# Mutating an antibody against a PRC-barrel protein

The target is a PRC-barrel domain-containing protein from Halobacteria.

Target sequence: MTVTFTDDDEGKEVVDASGNTLGLVTEIDGETAYVDPDPSLTDTIKADIGWSDSDSDAYTVDASAVETKASEKLHLRGNL

Starting antibody Fv, numbered sequentially along each chain: VH: EVQLVESGGGLVQPGGSLRLSCAASGFTIRSFYMTWVRQAPGKGLEWIGYIRPGKRKPYYASWAKSRSTISRDTSKNTVYLQMGSLRAEDMAVYYCARSNFPFPAYMYAWGQGTTVTVSS VL: AIRMTQSPSSFSASTGDRVTITCQASESILGRLSWYQQKPGKAPKLLIYYAFRLESGVPSRFSGSGSGTDFTLTISSLQPEDFATYYCAQMAFKGKRQLVFGGGTKVEIK

In silico complex, binder last:
């Protein structure tokens, strides 16, 4: 079942299935969460979740990629 | 070259209103956060609010929300601040600034400011 | 609401001095702190973003550090053009979404 994003999801940490912090949600637009990536992320971790350092202005997470919404976190599915 | 030029400052009366403009060149304002910040004489920087890229609504500081409107005119590449019910504490230099989506706290470009004086 | 506490509020220093300015947030901000320089009569200028990354054109004598709630701006050898007021800033997401500045630190010539 796909979670529903609301503006209250801004400021949540995005966490992968292994517990790594990936970034911070800064904007919500429909079923898309815009993420300010954690500055410590390696290129390998970014590639595993489909993020690149190309000229894209933003990194995103689709609502379908979220396993669970918690009060302070979005928990991503393990099969991204 | 990225430039921001604020205008519309001057002398206003208590209880009156202001309408400030921030004319931008070197970029298209619709794609950026455009932020208003003010600074009272001898005081620190105070955030007023920002307008977000695209059709997203502005956010305001809690103190400003009830009496302020931030808008833009894409055809003039200009952002506006309207503020009503002015008081002495609204006397300040008003700056506009640009930040990149999706994080507004990194204001890479600033205007030189426009001064609003509130008569006593 | 998140508070940003800068210290000191002002101090006097000489050219060549090592200068340290601190900024403390009332809650963790996940390293998304910026530093601004403002000279009298001028607009602020971004120096540092993500707590430690220098903006383009900023001299290497400036550095930022810190994590969690405690952050530091350091000027390794103060130059005449560095006498200014410095502000930290961050975006507060918890509760209300607010952009918050510290109170400022004025670095004056001794």

All structures here, and all verdicts on whether a mutation helps binding, are computed rather than measured.

## Lysine in place of heavy Tyr33

The starting design is the first template, the best design so far against which a trial is compared. Its heavy Tyr33, in CDR-H1, hydrogen-bonds to target Glu27 and lies against it. Lysine here is computed to be strongly unfavorable, and no reliable pose emerges. A positive charge might seem to suit glutamate, but the flexible chain probably cannot replace the ring's support.

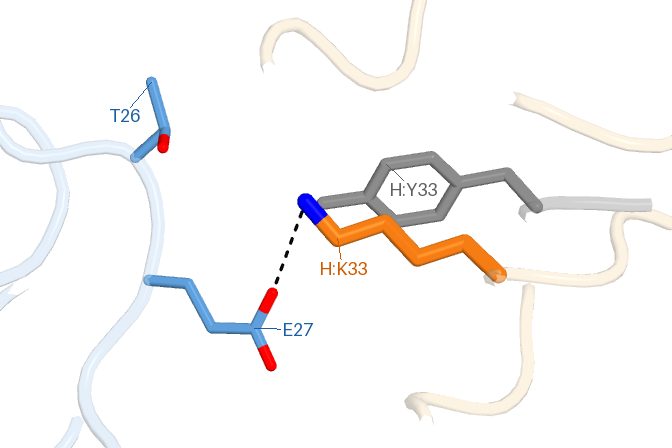
Lysine in place of heavy Tyr33 near target Thr26 and Glu27, with the old side chain gray, the new one orange and target residues blue. Only one of the repeated predictions is pictured each time, with dashes for its possible hydrogen bonds; the discussion ignores those that don't recur across predictions.

## Histidine in place of heavy Tyr33, tyrosine in place of light Arg53

Heavy Tyr33 changes along with light Arg53, a CDR-L2 residue that grazes target Pro39. The double mutant is a poorer predicted binder. Light Tyr53 rests on Pro39, but heavy His33 holds no lasting contact, and heavy Arg52 loses its salt bridge to target Glu10. Histidine may be too short to reach Glu27, though this trial cannot separate the mutations.

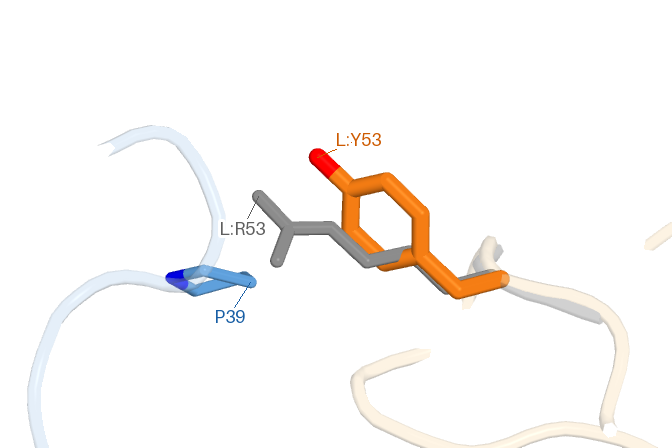
Tyrosine in place of light Arg53 beside target Pro39, with the old binder overlaid on the new pose.

## Phenylalanine in place of light Arg32

Light Arg32, in CDR-L1, forms a salt bridge with target Asp36, hydrogen-bonds to the backbone of Asp36 and Pro37, and leans on Leu24. Phenylalanine gives a much poorer predicted binder, with no dependable pose. The ring has neither charge nor hydrogen-bond donors, so a polar anchor is probably lost.

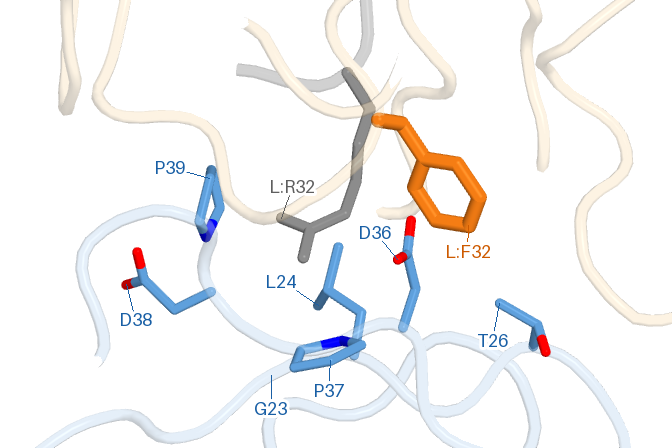
Phenylalanine in place of light Arg32, with target residues including Leu24, Asp36 and Pro37.

## Aspartate in place of light Tyr50

In CDR-L2, light Tyr50 hydrogen-bonds to target Asp36 and sits against both it and Pro39. The mutation is computed to be highly unfavorable, and the complex cannot be placed with confidence. Aspartate likely repels Asp36 while leaving Pro39 uncovered.

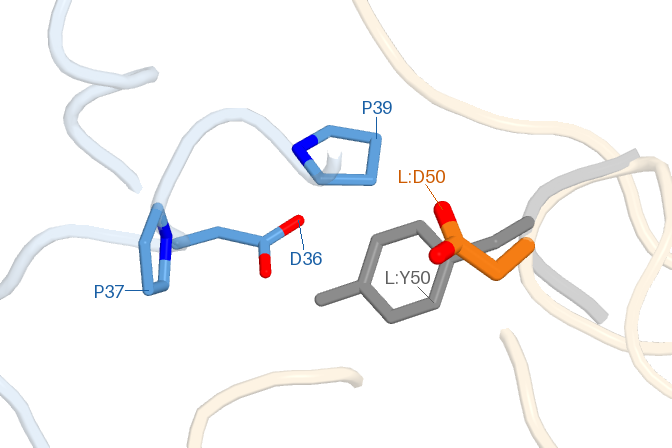
Aspartate in place of light Tyr50, overlaid on the earlier pose near target Asp36, Pro37 and Pro39.

## Histidine in place of light Tyr50

The same tyrosine, touching target Asp36 and Pro39, now becomes a smaller ring. The mutation is computed to be about neutral, so the template stays. Light His50 keeps the Pro39 contact without bonding to Asp36, suggesting that covering the proline matters more than that hydrogen bond.

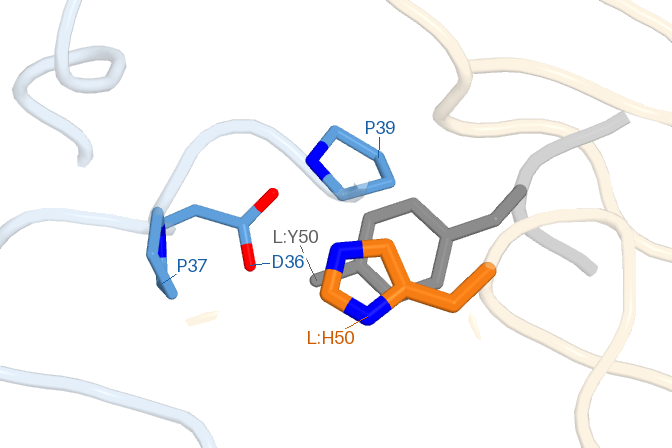
Histidine in place of light Tyr50 near target Asp36, Pro37 and Pro39.

## Tyrosine in place of light Arg53

Light Arg53, which only brushes target Pro39, now changes alone. The variant is a better predicted binder and becomes the template. Light Tyr53 settles on Pro39, plausibly because aromatic faces pair well with proline rings. Heavy Pro102 gains contact with target Asp36, while heavy Arg52 gives up its salt bridge to Glu10. This result points to heavy His33 as the liability in the earlier pair.

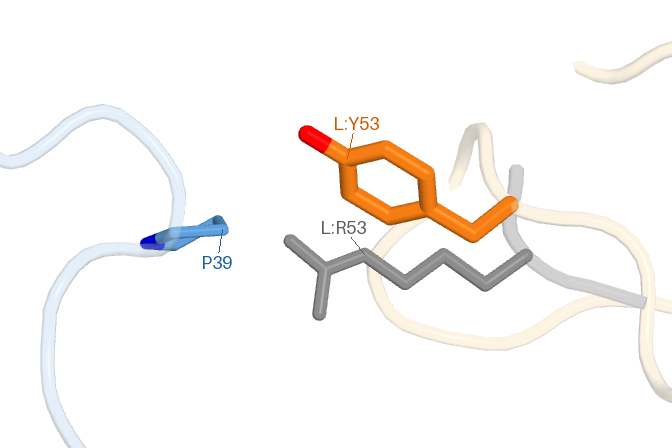
Tyrosine in place of light Arg53 beside target Pro39.

## Arginine in place of heavy Phe101

Heavy Phe101, in CDR-H3, lies against target Glu27 and Tyr34. Arginine is computed to be unfavorable. It hydrogen-bonds to Tyr34 and forms a salt bridge with target Asp57, but heavy Phe103 leaves target Asp36 and light Arg97 loses a salt bridge to Glu27. The new polar contacts apparently do not repay the disturbance elsewhere.

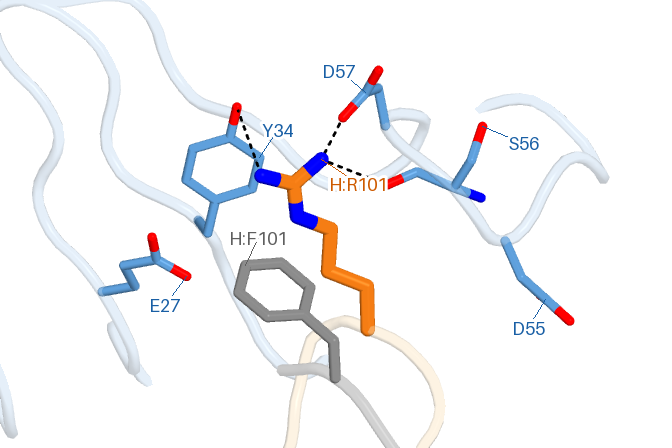
Arginine in place of heavy Phe101, with target residues including Glu27, Tyr34 and Asp57.

## Tyrosine in place of light Arg32

In this template, light Arg32 touches target Leu24 and holds Asp36 by both side chain and backbone. With tyrosine, the design is a far poorer predicted binder. The ring rests on Leu24 and hydrogen-bonds to its backbone, but the hold on Asp36 is gone. Both aromatic replacements thus suggest a need for arginine's charged, hydrogen-bonding tip.

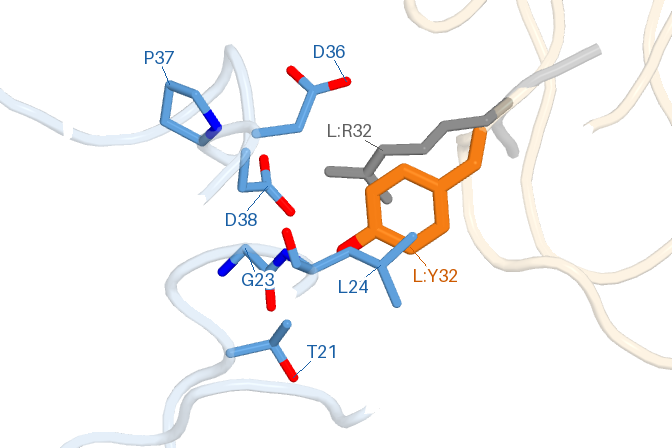
Tyrosine in place of light Arg32, with target residues including Leu24, Asp36 and Pro37.

## Threonine in place of heavy Pro102

Heavy Pro102, in CDR-H3, makes a backbone hydrogen bond to target Thr26 and touches Asp36. Threonine is computed to be favorable and is carried forward. It hydrogen-bonds to Asp36 and nestles against target Pro37 and Tyr59, probably because it offers a hydroxyl with little added bulk. The gain comes despite heavy Tyr33 losing its hydrogen bond to target Glu27, and heavy Arg56 trading a salt bridge with target Asp29 for contact with Tyr34.

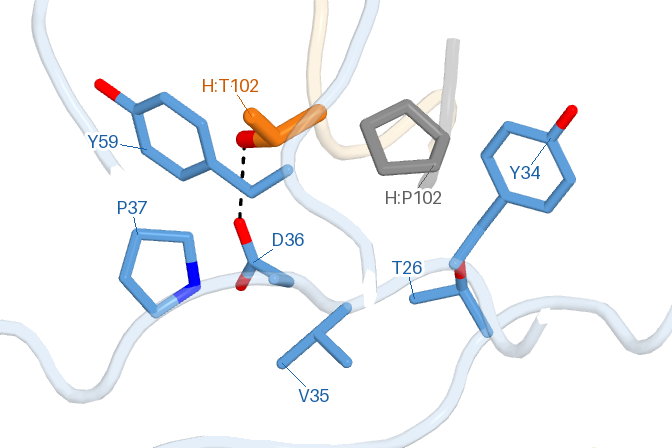
Threonine in place of heavy Pro102, with target residues including Thr26, Asp36, Pro37 and Tyr59.

## Isoleucine in place of heavy Gly54

Heavy Gly54, in CDR-H2, scarcely reaches target Asp57. Isoleucine produces a much poorer predicted binder. It presses on target Glu27, Asp29 and Tyr34, and the pose shifts. Polar contacts form elsewhere, but heavy Arg56 loses Glu27 and Tyr34, and heavy Thr102 leaves target Pro37. The loop may need glycine's small size or backbone freedom.

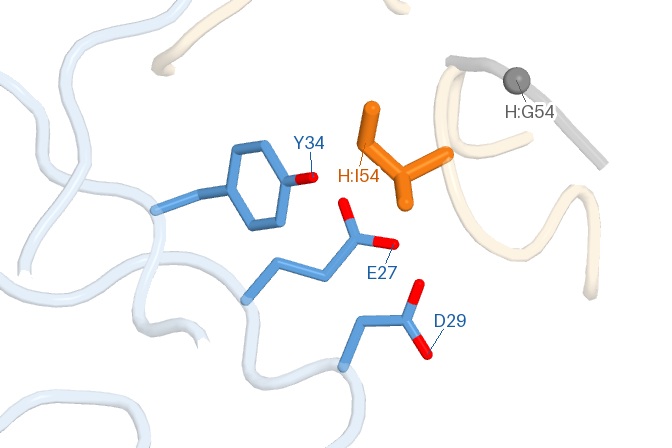
Isoleucine in place of heavy Gly54 near target Glu27, Asp29 and Tyr34, with the old binder overlaid on the new pose.

## Glutamine in place of light Arg97

Light Arg97, in CDR-L3, forms a salt bridge with target Glu10 and touches Glu27. This mutation is computed to be unfavorable. Glutamine hydrogen-bonds to the backbone of target Thr26 instead, which seems a weak substitute for a positive charge between acidic residues.

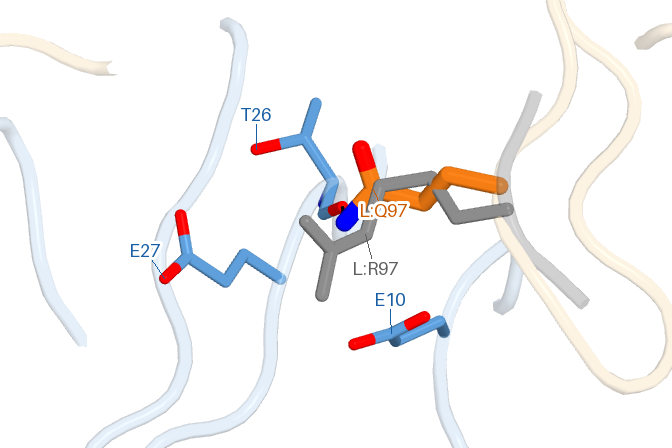
Glutamine in place of light Arg97 near target Glu10, Thr26 and Glu27.

## Isoleucine in place of heavy Gly54, arginine in place of heavy Lys55

Heavy Gly54 skims target Asp57, and neighboring Lys55 has no consistent target contact. Changing both yields a poorer predicted binder, though the drop is smaller than with isoleucine alone. Heavy Arg55 touches target Asp29, while Ile54 finds no stable partner. Heavy Arg56 again loses target Glu27 and Tyr34, suggesting that isoleucine unsettles this loop in both variants.

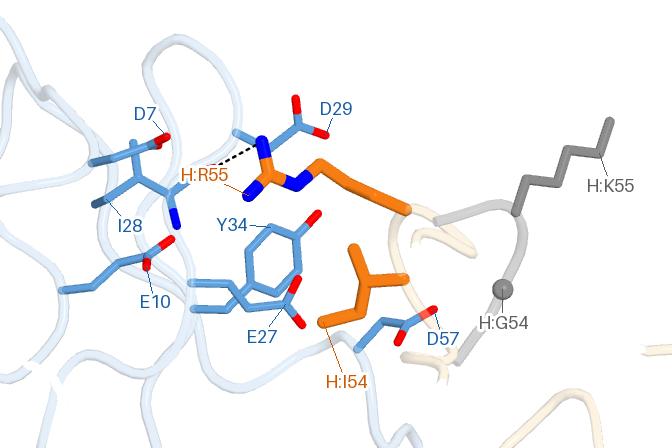
Isoleucine in place of heavy Gly54 and arginine in place of heavy Lys55 near target Glu27, Asp29 and Tyr34, with the old binder overlaid on the new pose.

## Serine in place of heavy Arg52, tyrosine in place of light Phe93

Heavy Arg52, in CDR-H2, forms a salt bridge with target Glu27. Light Phe93, in CDR-L3, covers target Glu10, Gly11, Leu24 and Thr26. Together the mutations are computed to be favorable, and both enter the template. Heavy Ser52 hydrogen-bonds to Glu27, and light Tyr93 covers the same patch as before. Serine might ease crowding near heavy Arg56 and light Arg97, but the contacts do not clearly explain the gain, and neither mutation is tested alone.

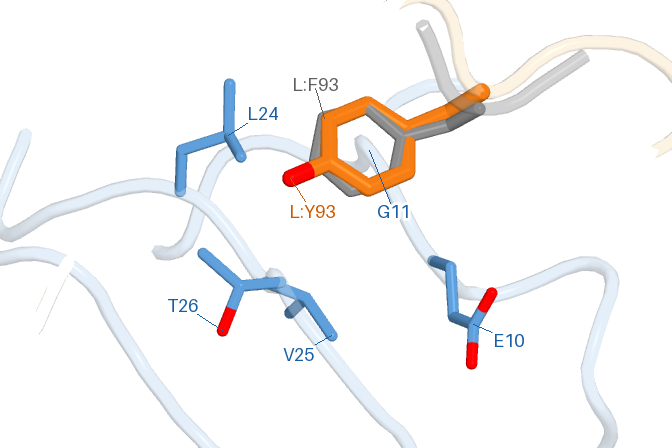
Tyrosine in place of light Phe93 near target Glu10, Gly11, Leu24 and Thr26.

## Lysine in place of heavy Thr102

Heavy Thr102 hydrogen-bonds to target Asp36 and fits against Pro37 and Tyr59. Lysine is computed to be strongly unfavorable. It reaches toward the target's backbone at Ser52, Ser54 and Asp57, and the pose moves, pulling heavy Phe103 off target Thr26 and light Tyr53 off Pro39. Lysine is probably too long for the space that threonine fills.

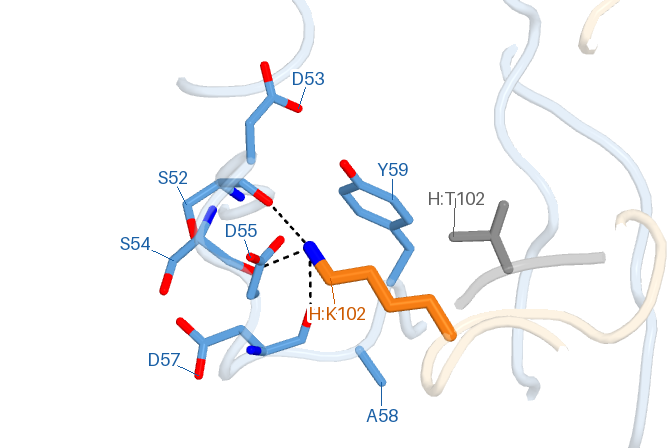
Lysine in place of heavy Thr102, with target residues including Ser52, Ser54, Asp57 and Tyr59.

## Threonine in place of heavy Tyr33

By now heavy Tyr33 only grazes target Thr26 and Glu27. The threonine variant is a poorer predicted binder. Heavy Thr33 makes no lasting contact, and heavy Ser52, Phe101 and Thr102 lose their holds on target Glu27, Tyr59 and Pro37, respectively. The tyrosine therefore seems to brace neighboring loops even when it contributes little direct contact.

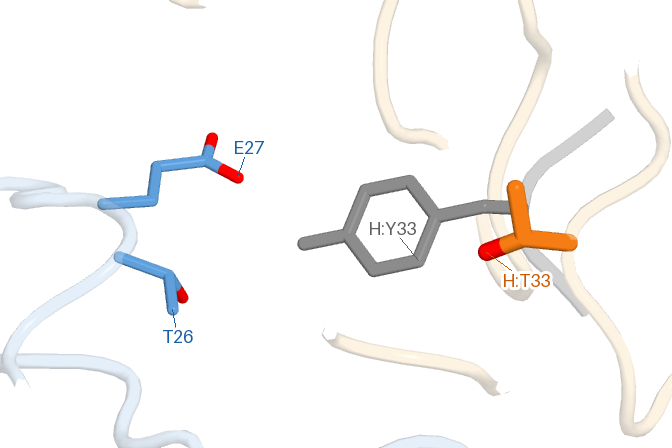
Threonine in place of heavy Tyr33 near target Thr26 and Glu27.

## Isoleucine in place of heavy Tyr33 and of light Tyr50

Heavy Tyr33 lightly touches target Thr26 and Glu27, while light Tyr50 rests on Pro39. The pair of mutations is computed to be unfavorable. Light Ile50 keeps Pro39 and heavy Arg56 gains a salt bridge to target Asp57, but heavy Ile33 has no steady partner. Losing heavy Tyr33 is a plausible cause given the earlier trials, although light Ile50 may share the cost.

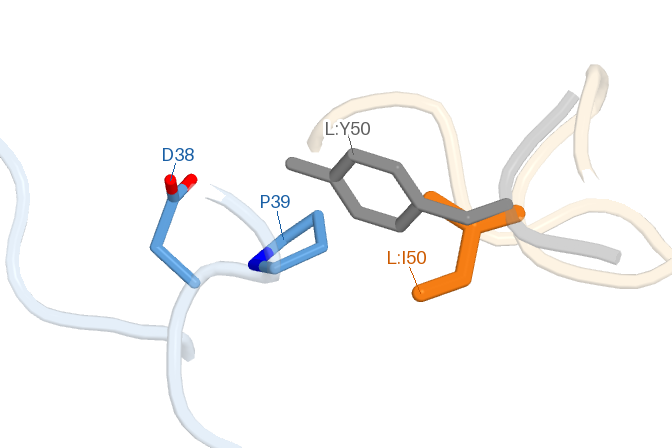
Isoleucine in place of light Tyr50 near target Asp38 and Pro39.

## Glutamate in place of light Ile29

Light Ile29, in CDR-L1, makes only glancing contact with target Leu24. Glutamate gives a poorer predicted binder. It does not engage the target consistently, and light Arg97 no longer lies against target Glu27. The contacts explain little, but isoleucine may support the loop from within, and added negative charge may suit this acidic target poorly.

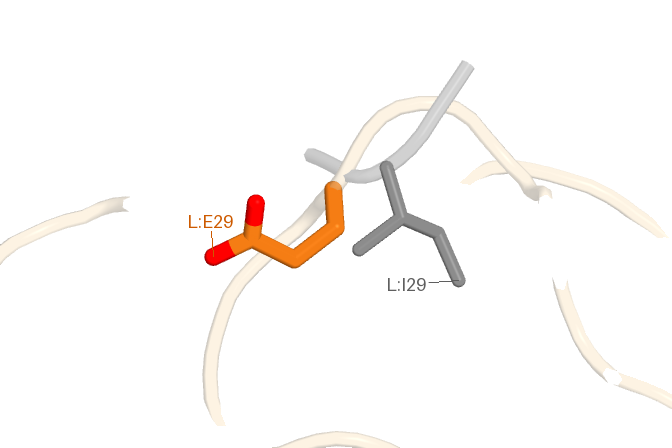
Glutamate in place of light Ile29, with no target residue close enough to be drawn.

## The final design

The best design carries serine in place of heavy Arg52, threonine in place of heavy Pro102, tyrosine in place of light Arg53 and tyrosine in place of light Phe93. It is a far better predicted binder than the starting antibody, and its interface is modelled with confidence.

Final sequence: VH: EVQLVESGGGLVQPGGSLRLSCAASGFTIRSFYMTWVRQAPGKGLEWIGYISPGKRKPYYASWAKSRSTISRDTSKNTVYLQMGSLRAEDMAVYYCARSNFTFPAYMYAWGQGTTVTVSS VL: AIRMTQSPSSFSASTGDRVTITCQASESILGRLSWYQQKPGKAPKLLIYYAFYLESGVPSRFSGSGSGTDFTLTISSLQPEDFATYYCAQMAYKGKRQLVFGGGTKVEIK

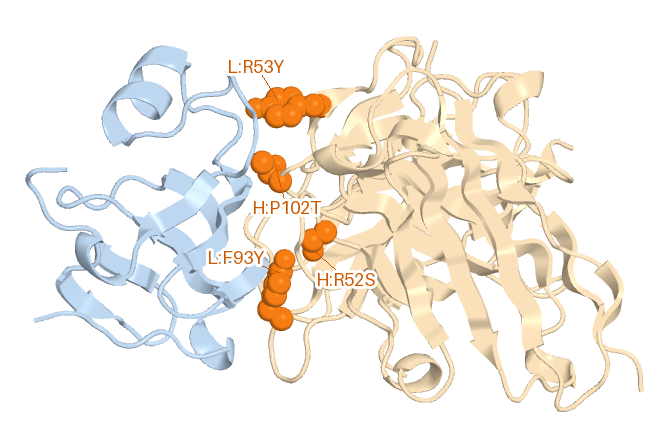
The whole final complex, with the target pale blue, the binder pale orange and side chains that differ from the start as orange spheres.

## What this target wants from a binder

Around target Asp36, the predictions favor arginine at light 32 and a compact hydrogen-bond donor, threonine, at heavy 102. They favor rings over target Pro39: tyrosine at light 53, and tyrosine or histidine at light 50.

Target Glu10 and Glu27 are best met, among the variants modelled, by keeping light Arg97, with heavy Arg56 and Ser52 also holding Glu27. Heavy Phe101 lies on target Ala58 and Tyr59, while heavy Phe103, light Leu30 and light Tyr93 cover the surface around target Leu24 and Thr26. Heavy Tyr33 appears worth keeping as a support.

The predictions disfavor aromatics at light 32, acidic residues at light 29 or 50, and isoleucine at heavy 54. Positive charge is no general remedy for this acidic surface: lysine at heavy 33 or 102 and arginine at heavy 101 all lower predicted binding. A new contact seems to pay only when the rest of the interface can accommodate it.